Scientist: How does a binder cover exposed hydrophobic side chains on a set of strands while also satisfying the polar loop and charged residues around them? That is the problem at this site on a polymer-forming cytoskeletal protein from Bacillota.

The target sequence is: MEEKRGNRQIQTVIGKETSFQGTISSTENIQIDGKQEGEITTKGTIIISETGEGQGTVHADNLFIAGALQGEAKITRKLEIFATGKFQGEAEMAIFIVEEGAGFHGTCQQNKK

The starting nanobody is: QVQLVETGGGLVQPGGSLRLSCTASGFTDDIYFLHWVRQAPGKGLEWLSSIMVVLSPKSYADSVKGRFTISRDNAKNTLYLQMNSLQPDDTAVYFCAREDPDAAPGEPDYWGQGTQVTVSS

Folding the sequences together gives this model.
């Protein structure tokens, strides 16, 4: 089961000019270049690019933020916020990496893993 | 087979430049990090630079900022390290390494064989 992580592909892209409201469920990688509001759940990795804006709850194995996310992030492994990235709200993760220049406002809980 | 192969090492005079290449094959996950790491004679591993594939943010160790540049060519699936103003203490075996998102902290999953860089007059 855990070995399937190494073979995931981006199967969902919310494009730069797209605004989506709703729930996304996947087992694969997801890229957010536009606006997404609601819940995203995947077994894979979520990327929020510099143009991406998320609001709501994300559940993923890994989350990489170069854009903005407001709400809850429940990450089983790695949450990384790049220099351009901003997060506001509540976050859970096993590995937390915040690059110089990144914004984090709220609470976090680092789980042992 | 999953492979990383470094090329471009060699002998260069102090102040010179080299460009290292790392060609990747056999990988199927499309989100990952690539790193350059070196090991000088009798020393441990020293991280030099990283790039995240897809978003392309880059990072560098203080010891090489301004002298080394990491880059990638998607069409050729090749990672580069441009090394300028080389000095004798840059002499080392240079490795490229791949870290998938699920990798253990600080432990890239895959390593190349390394390429020797020697800076000597």
């Amino acid at each position: 089961m855990e070995e399937k992580r190494g073979n995931r592909q981006i199967q969902t892209v919310i494009g730069k000019e797209t605004s989506f409201q709703g729930t996304i469920s996947s087992t694969e990688n997801i890229q957010i270049d536009g606006k997404q509001e609601g819940e995203i759940t995947t077994k894979g990795t979520i990327i929020i690019s510099e143009t991406g804006e998320g609001q709501g709850t994300v559940h993923a194995d890994n989350l990489f933020i170069a854009g903005a996310l407001q709400g809850e992030a429940k990450i089983t492994r790695k949450l990384e916020i790049f220099a351009t990235g901003k997060f506001q709200g509540e976050a859970e993760m096993a590995i937390f990496i915040v690059e110089e220049g990144a914004g984090f406002h709220g609470t976090c809980q680092q789980n042992k893993k | 087979q999953v492979q990383l192969v470094e090329t471009g090492g060699g002998l260069v005079q102090p102040g010179g430049s080299l460009r290292l290449s790392c060609t990747a094959s056999g990988f199927t996950d499309d989100i990952y990090f690539l790193h350059w790491v070196r090991q000088a004679p009798g020393k441990g591993l020293e991280w030099l630079s990283s790039i995240m594939v897809v978003l392309s943010p880059k990072s560098y160790a203080d010891s090489v900022k301004g002298r080394f540049t990491i880059s990638r060519d998607n069409a050729k699936n090749t990672l580069y390290l441009q090394m300028n103003s080389l000095q004798p203490d840059d002499t080392a075996v240079y490795f490229c390494a791949r870290e998938d998102p699920d990798a253990a902290p600080g432990e890239p999953d895959y390593w190349g064989q390394g390429t020797q860089v020697t800076v000597s007059s």

Colleague: Nothing here is measured in an assay; the structures and binding outcomes are all computed predictions. Numbering is sequential along each chain, not by an antibody scheme, and every mutation is in the binder.

Scientist: Should I expect P101F/P105G, in CDR3, to boost binding?

Colleague: No, expect a decline. In the parent, our best design so far, P101 rests on target N62 and F64, and P105 on target I95. The variant cannot be placed reliably. Removing the prolines may loosen the loop.

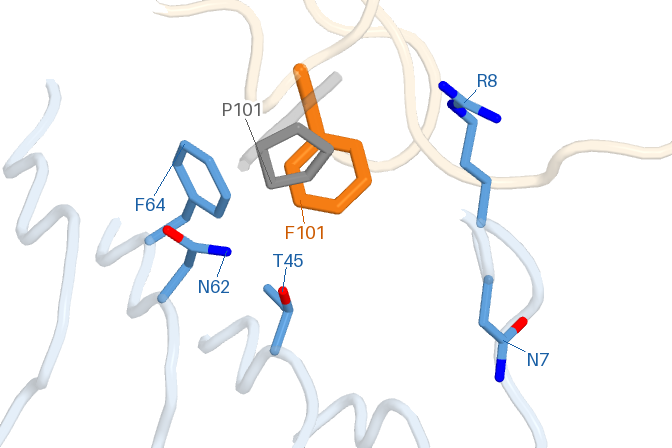
P101F beside target N62 and F64, with the old side chain gray, the new one orange and target residues blue. Each close-up shows one of several predicted models, with close polar atoms joined by dashes; the text follows the consensus of the predictions, so the two can differ.

Scientist: Tighter or looser binding after I31W/F33L, in CDR1?

Colleague: Much looser, by prediction. Binder I31 nestles among target I10, N29, T45, I47 and F64, while binder F33 meets target F64 and F82. The new pose is uncertain; tryptophan may crowd its site, or leucine may cover too little.

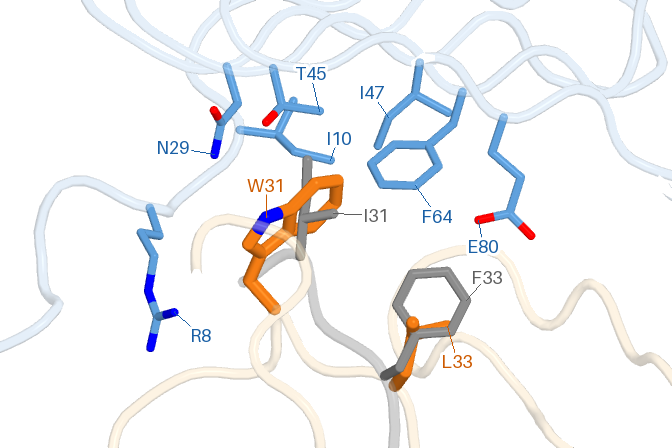
I31W/F33L among target I10, I47 and F64.

Scientist: Could D30L/P101L give the binder a tighter hold on the target?

Colleague: No, a far looser hold is predicted, with no dependable pose. D30, in CDR1, hydrogen-bonds to target N29 and the backbone of target I10. A leucine side chain cannot do that, though replacing P101 may also cost something.

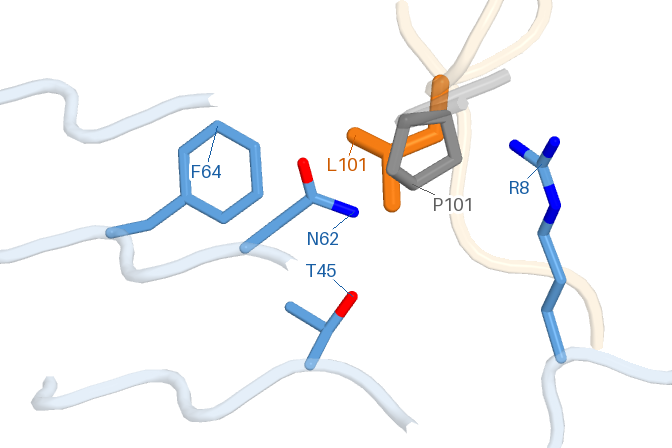
P101L near target T45, N62 and F64.

Scientist: Should I expect a boost from D29Y/F33Y, in CDR1?

Colleague: No, a decline is expected. Binder D29 lies against target R8 and hydrogen-bonds to target N29. This step enlarges it and adds a hydroxyl to the ring facing target F64 and F82. Without a trustworthy pose, the cause stays open.

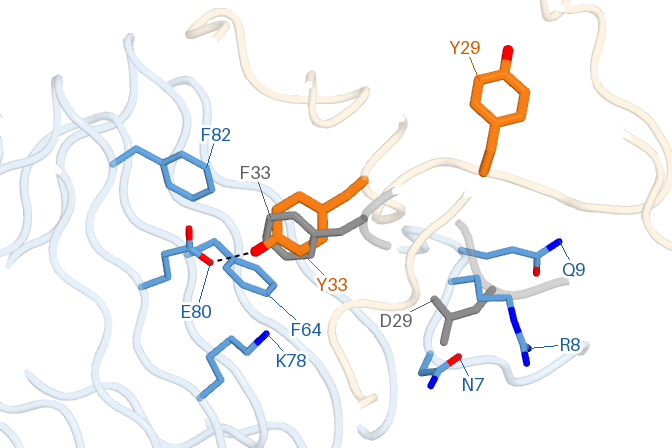
D29Y/F33Y with target R8, F64 and F82.

Scientist: Tighter or looser with P101Y?

Colleague: Looser, in the model. Tyrosine keeps the contacts with target N62 and F64 and adds a backbone hydrogen bond to target K78, but binder M52 leaves target I47. Perhaps the larger residue shifts how the nanobody sits.

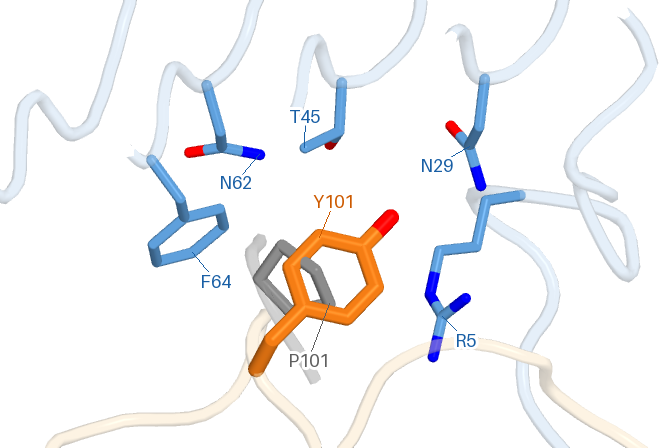
P101Y beside target T45, N62 and F64.

Scientist: Could D29Q tighten the hold?

Colleague: No, the computed hold is looser. Glutamine is longer and neutral, and a short acid may better suit target R8 and N29. That is tentative, since the variant's placement is unclear.

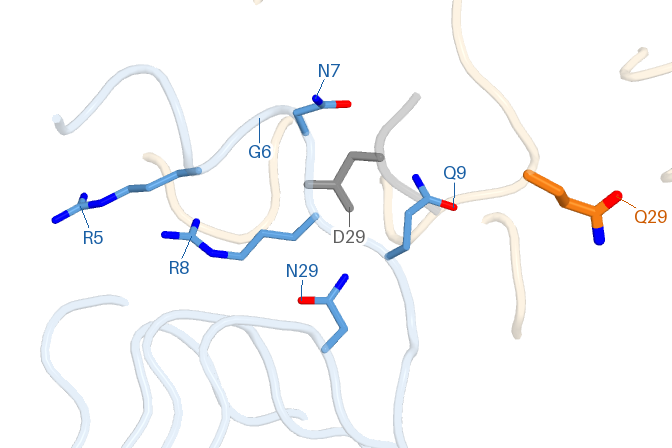
D29Q laid onto the parent's pose, near target R8 and N29.

Scientist: Should D30N improve binding?

Colleague: No, expect it to weaken. Asparagine still touches target I10 and bonds to its backbone, but loses the hydrogen bonds to target R8 and N29 and the contact with target Q9. The shapes are so similar that aspartate's charge or acceptor oxygens probably matter.

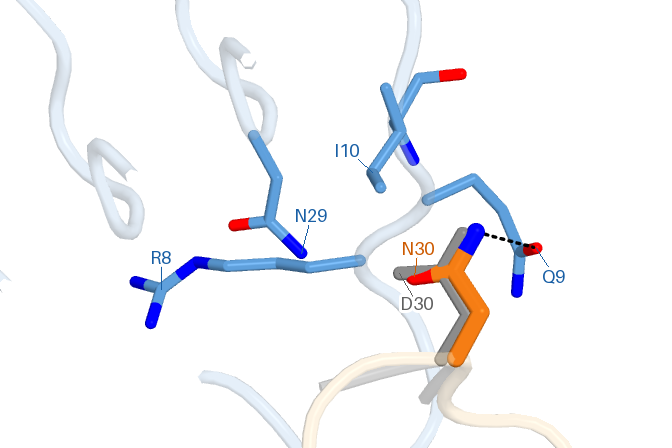
D30N with target R8, Q9, I10 and N29.

Scientist: Tighter or looser after P57I, in CDR2?

Colleague: Much tighter, by prediction, and this becomes the parent. Both residues lean on target F82, though binder L55 now loses its contact with that ring. Isoleucine may fit the ring better or free the backbone; the contacts alone don't explain so large a gain.

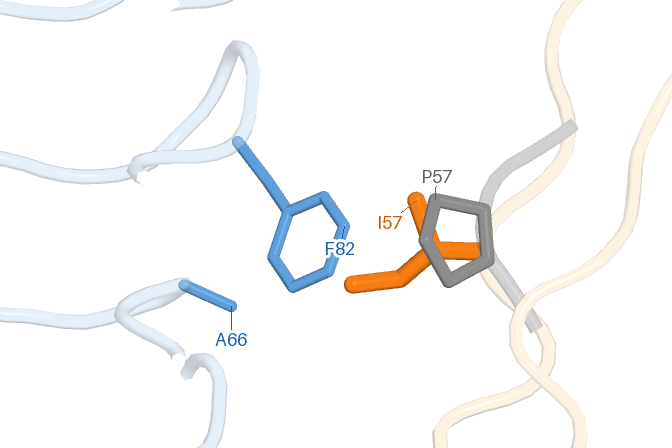
P57I beside target A66 and F82.

Scientist: Could D100A, in CDR3, strengthen the hold?

Colleague: No, the predicted hold stays similar, so the parent keeps D100. Its salt bridge with target R8 goes, as does binder P105's contact with target I95. New bonds may compensate: binder T28 and D29 reach target N7, and binder D102 pairs with target R5.

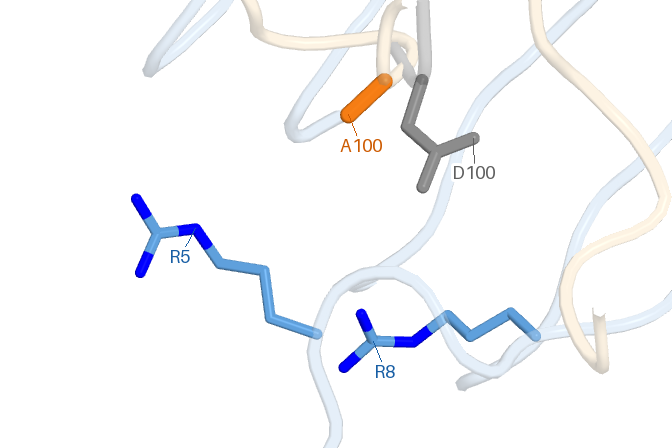
D100A near target R5 and R8.

Scientist: Should I expect I31D/M52W to boost binding?

Colleague: No, expect a steep decline, with no clear pose. Aspartate puts a charge where I31 touches the hydrophobic target residues I10 and I47. In CDR2, tryptophan adds bulk where M52 meets target I47, F64 and F82. Either could be responsible.

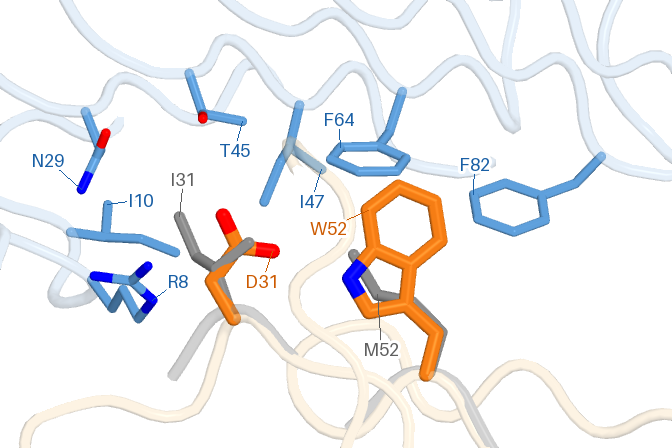
I31D/M52W laid onto the parent's pose, among target I10, I47, F64 and F82.

Scientist: Is binding tighter or looser after D102G/A103S, in CDR3?

Colleague: Tighter, the model says, and both carry forward. Glycine gives up a salt bridge with target R8 and a backbone hydrogen bond to target R77, and only grazes the surface. Serine keeps alanine's backbone bond to target K78. The contacts don't account for the gain, and neither mutation can be credited alone.

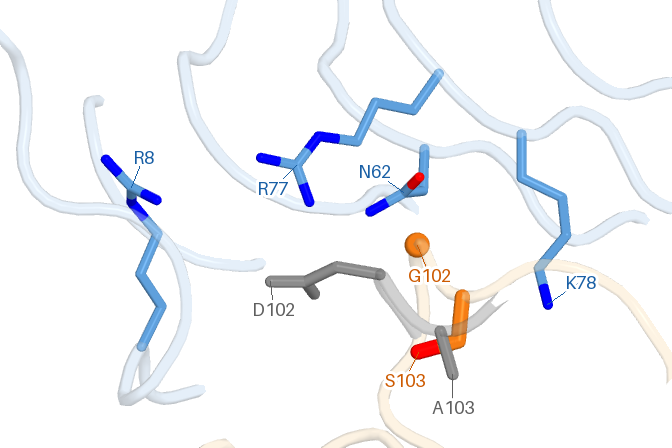
D102G/A103S near target R8, R77 and K78.

Scientist: Could P101R give a tighter hold?

Colleague: No, a much looser one is predicted. Arginine touches target F64 and hydrogen-bonds to target T45, but brings its positive charge close to target R8. Binder D29 and D30 both lose contacts with that residue, suggesting that repulsion disturbs CDR1's grip on the loop.

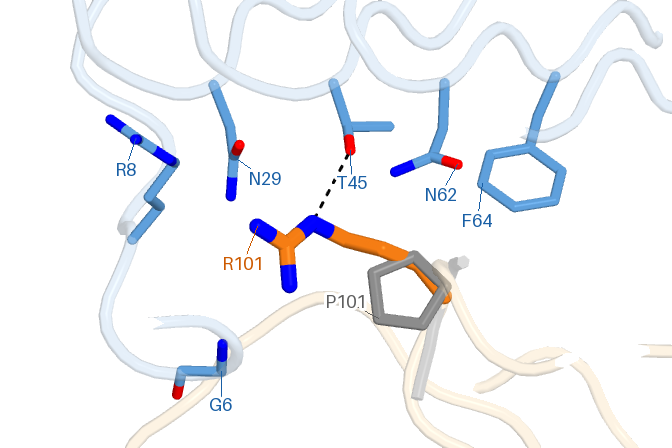
P101R among target R8, T45 and F64.

Scientist: Should I expect a boost from M52F/E99S?

Colleague: Yes, a boost is predicted, making this the parent. F52 meets target I47, F64 and F82 as methionine does, and a rigid ring may suit those neighbors better. In CDR3, S99 gives up a salt bridge with target K78, and elsewhere binder V54 leaves target I10. The mutations' contributions can't be separated.

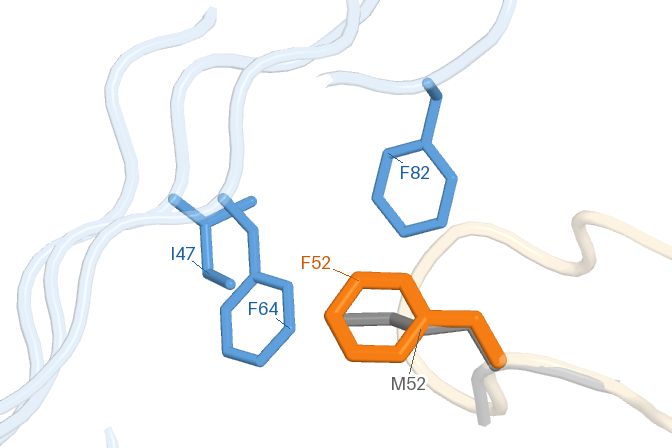
M52F against target I47, F64 and F82.

Scientist: Tighter or looser with V54L/G102S?

Colleague: Looser, as modelled. In CDR2, L54 reaches target I10 as well as I47, while binder S102 hydrogen-bonds to target R77. But binder D29 slips off target R8, and binder D30 loses target Q9 and its bond to the backbone of target I10. Those losses may outweigh the additions.

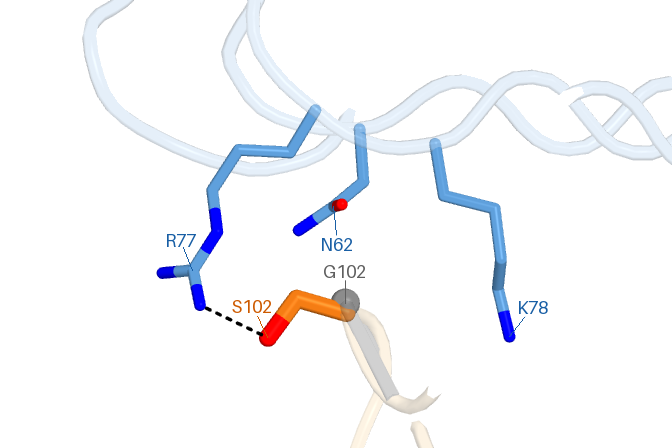
G102S beside target N62, R77 and K78.

Scientist: Could V54L/P101Q make the binder hold on more tightly?

Colleague: No, expect a looser hold. Glutamine hydrogen-bonds to target T45 but leaves target N62. Leucine again reaches target I10, and the same CDR1 contacts disappear. That repetition casts suspicion on V54L, although neither step isolates it.

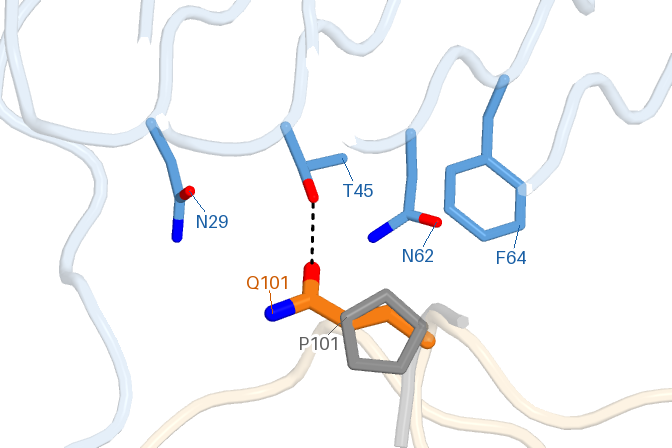
P101Q near target T45, N62 and F64.

Scientist: Should I expect P101F on its own to help?

Colleague: No, a large decline is predicted. The ring contacts target R8, N62 and F64, but the backbone bonds from binder positions 101 and 103 to target K78 vanish. Binder D30 also loses its bond to target N29, and binder I31 leaves target F64. Compact proline probably lets CDR1 and CDR3 settle together.

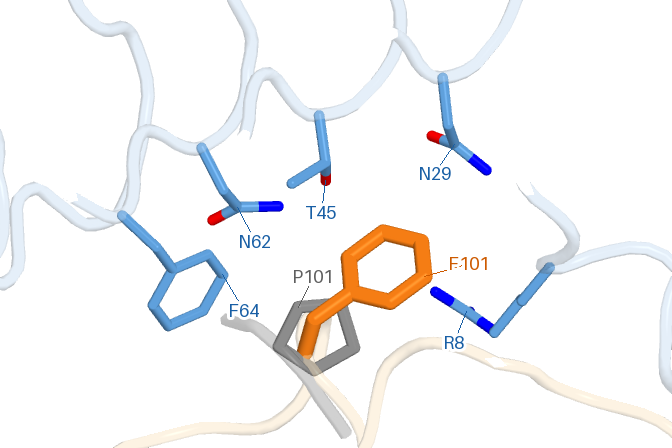
P101F among target R8, N29, N62 and F64.

Scientist: Which design comes out best overall?

Colleague: The one carrying M52F/P57I/E99S/D102G/A103S. It is predicted to bind far better than the start, and its interface is modelled with confidence.

Its sequence is: QVQLVETGGGLVQPGGSLRLSCTASGFTDDIYFLHWVRQAPGKGLEWLSSIFVVLSIKSYADSVKGRFTISRDNAKNTLYLQMNSLQPDDTAVYFCARSDPGSAPGEPDYWGQGTQVTVSS

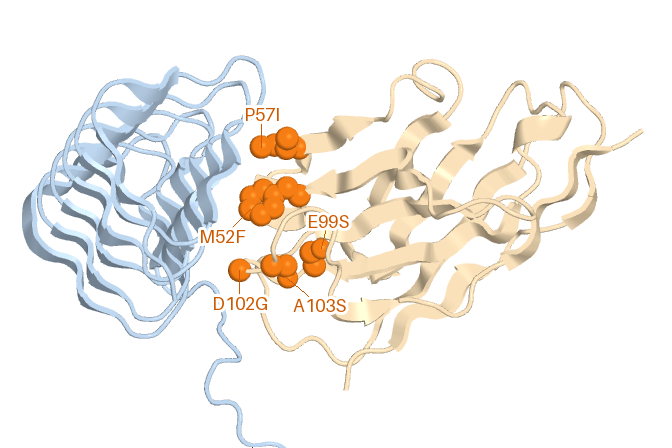
The final complex, with the target pale blue, the binder pale orange and side chains that differ from the start as orange spheres.

Scientist: So what does this target want from a binder?

Colleague: The predictions favor hydrophobic cover over target I47, F64 and F82, supplied by binder I31, F33, F52, V54, L55 and I57. Isoleucine at 57 is the clearest single gain. Beside that patch, they favor short acids at binder 29 and 30, engaging target N29 and the loop from R8 to I10. In CDR3, they favor proline at 101 followed by small residues, with the backbone bonding to target K78. The salt bridges from CDR3 appear dispensable.

They argue against larger residues at binder 101, especially arginine or phenylalanine, and against neutral amides at 29 or 30. Bulk or charge at 31 and leucine at 54 also look risky, though that evidence comes from paired mutations. An added contact tends not to pay when CDR1 loses its grip on the target's loop.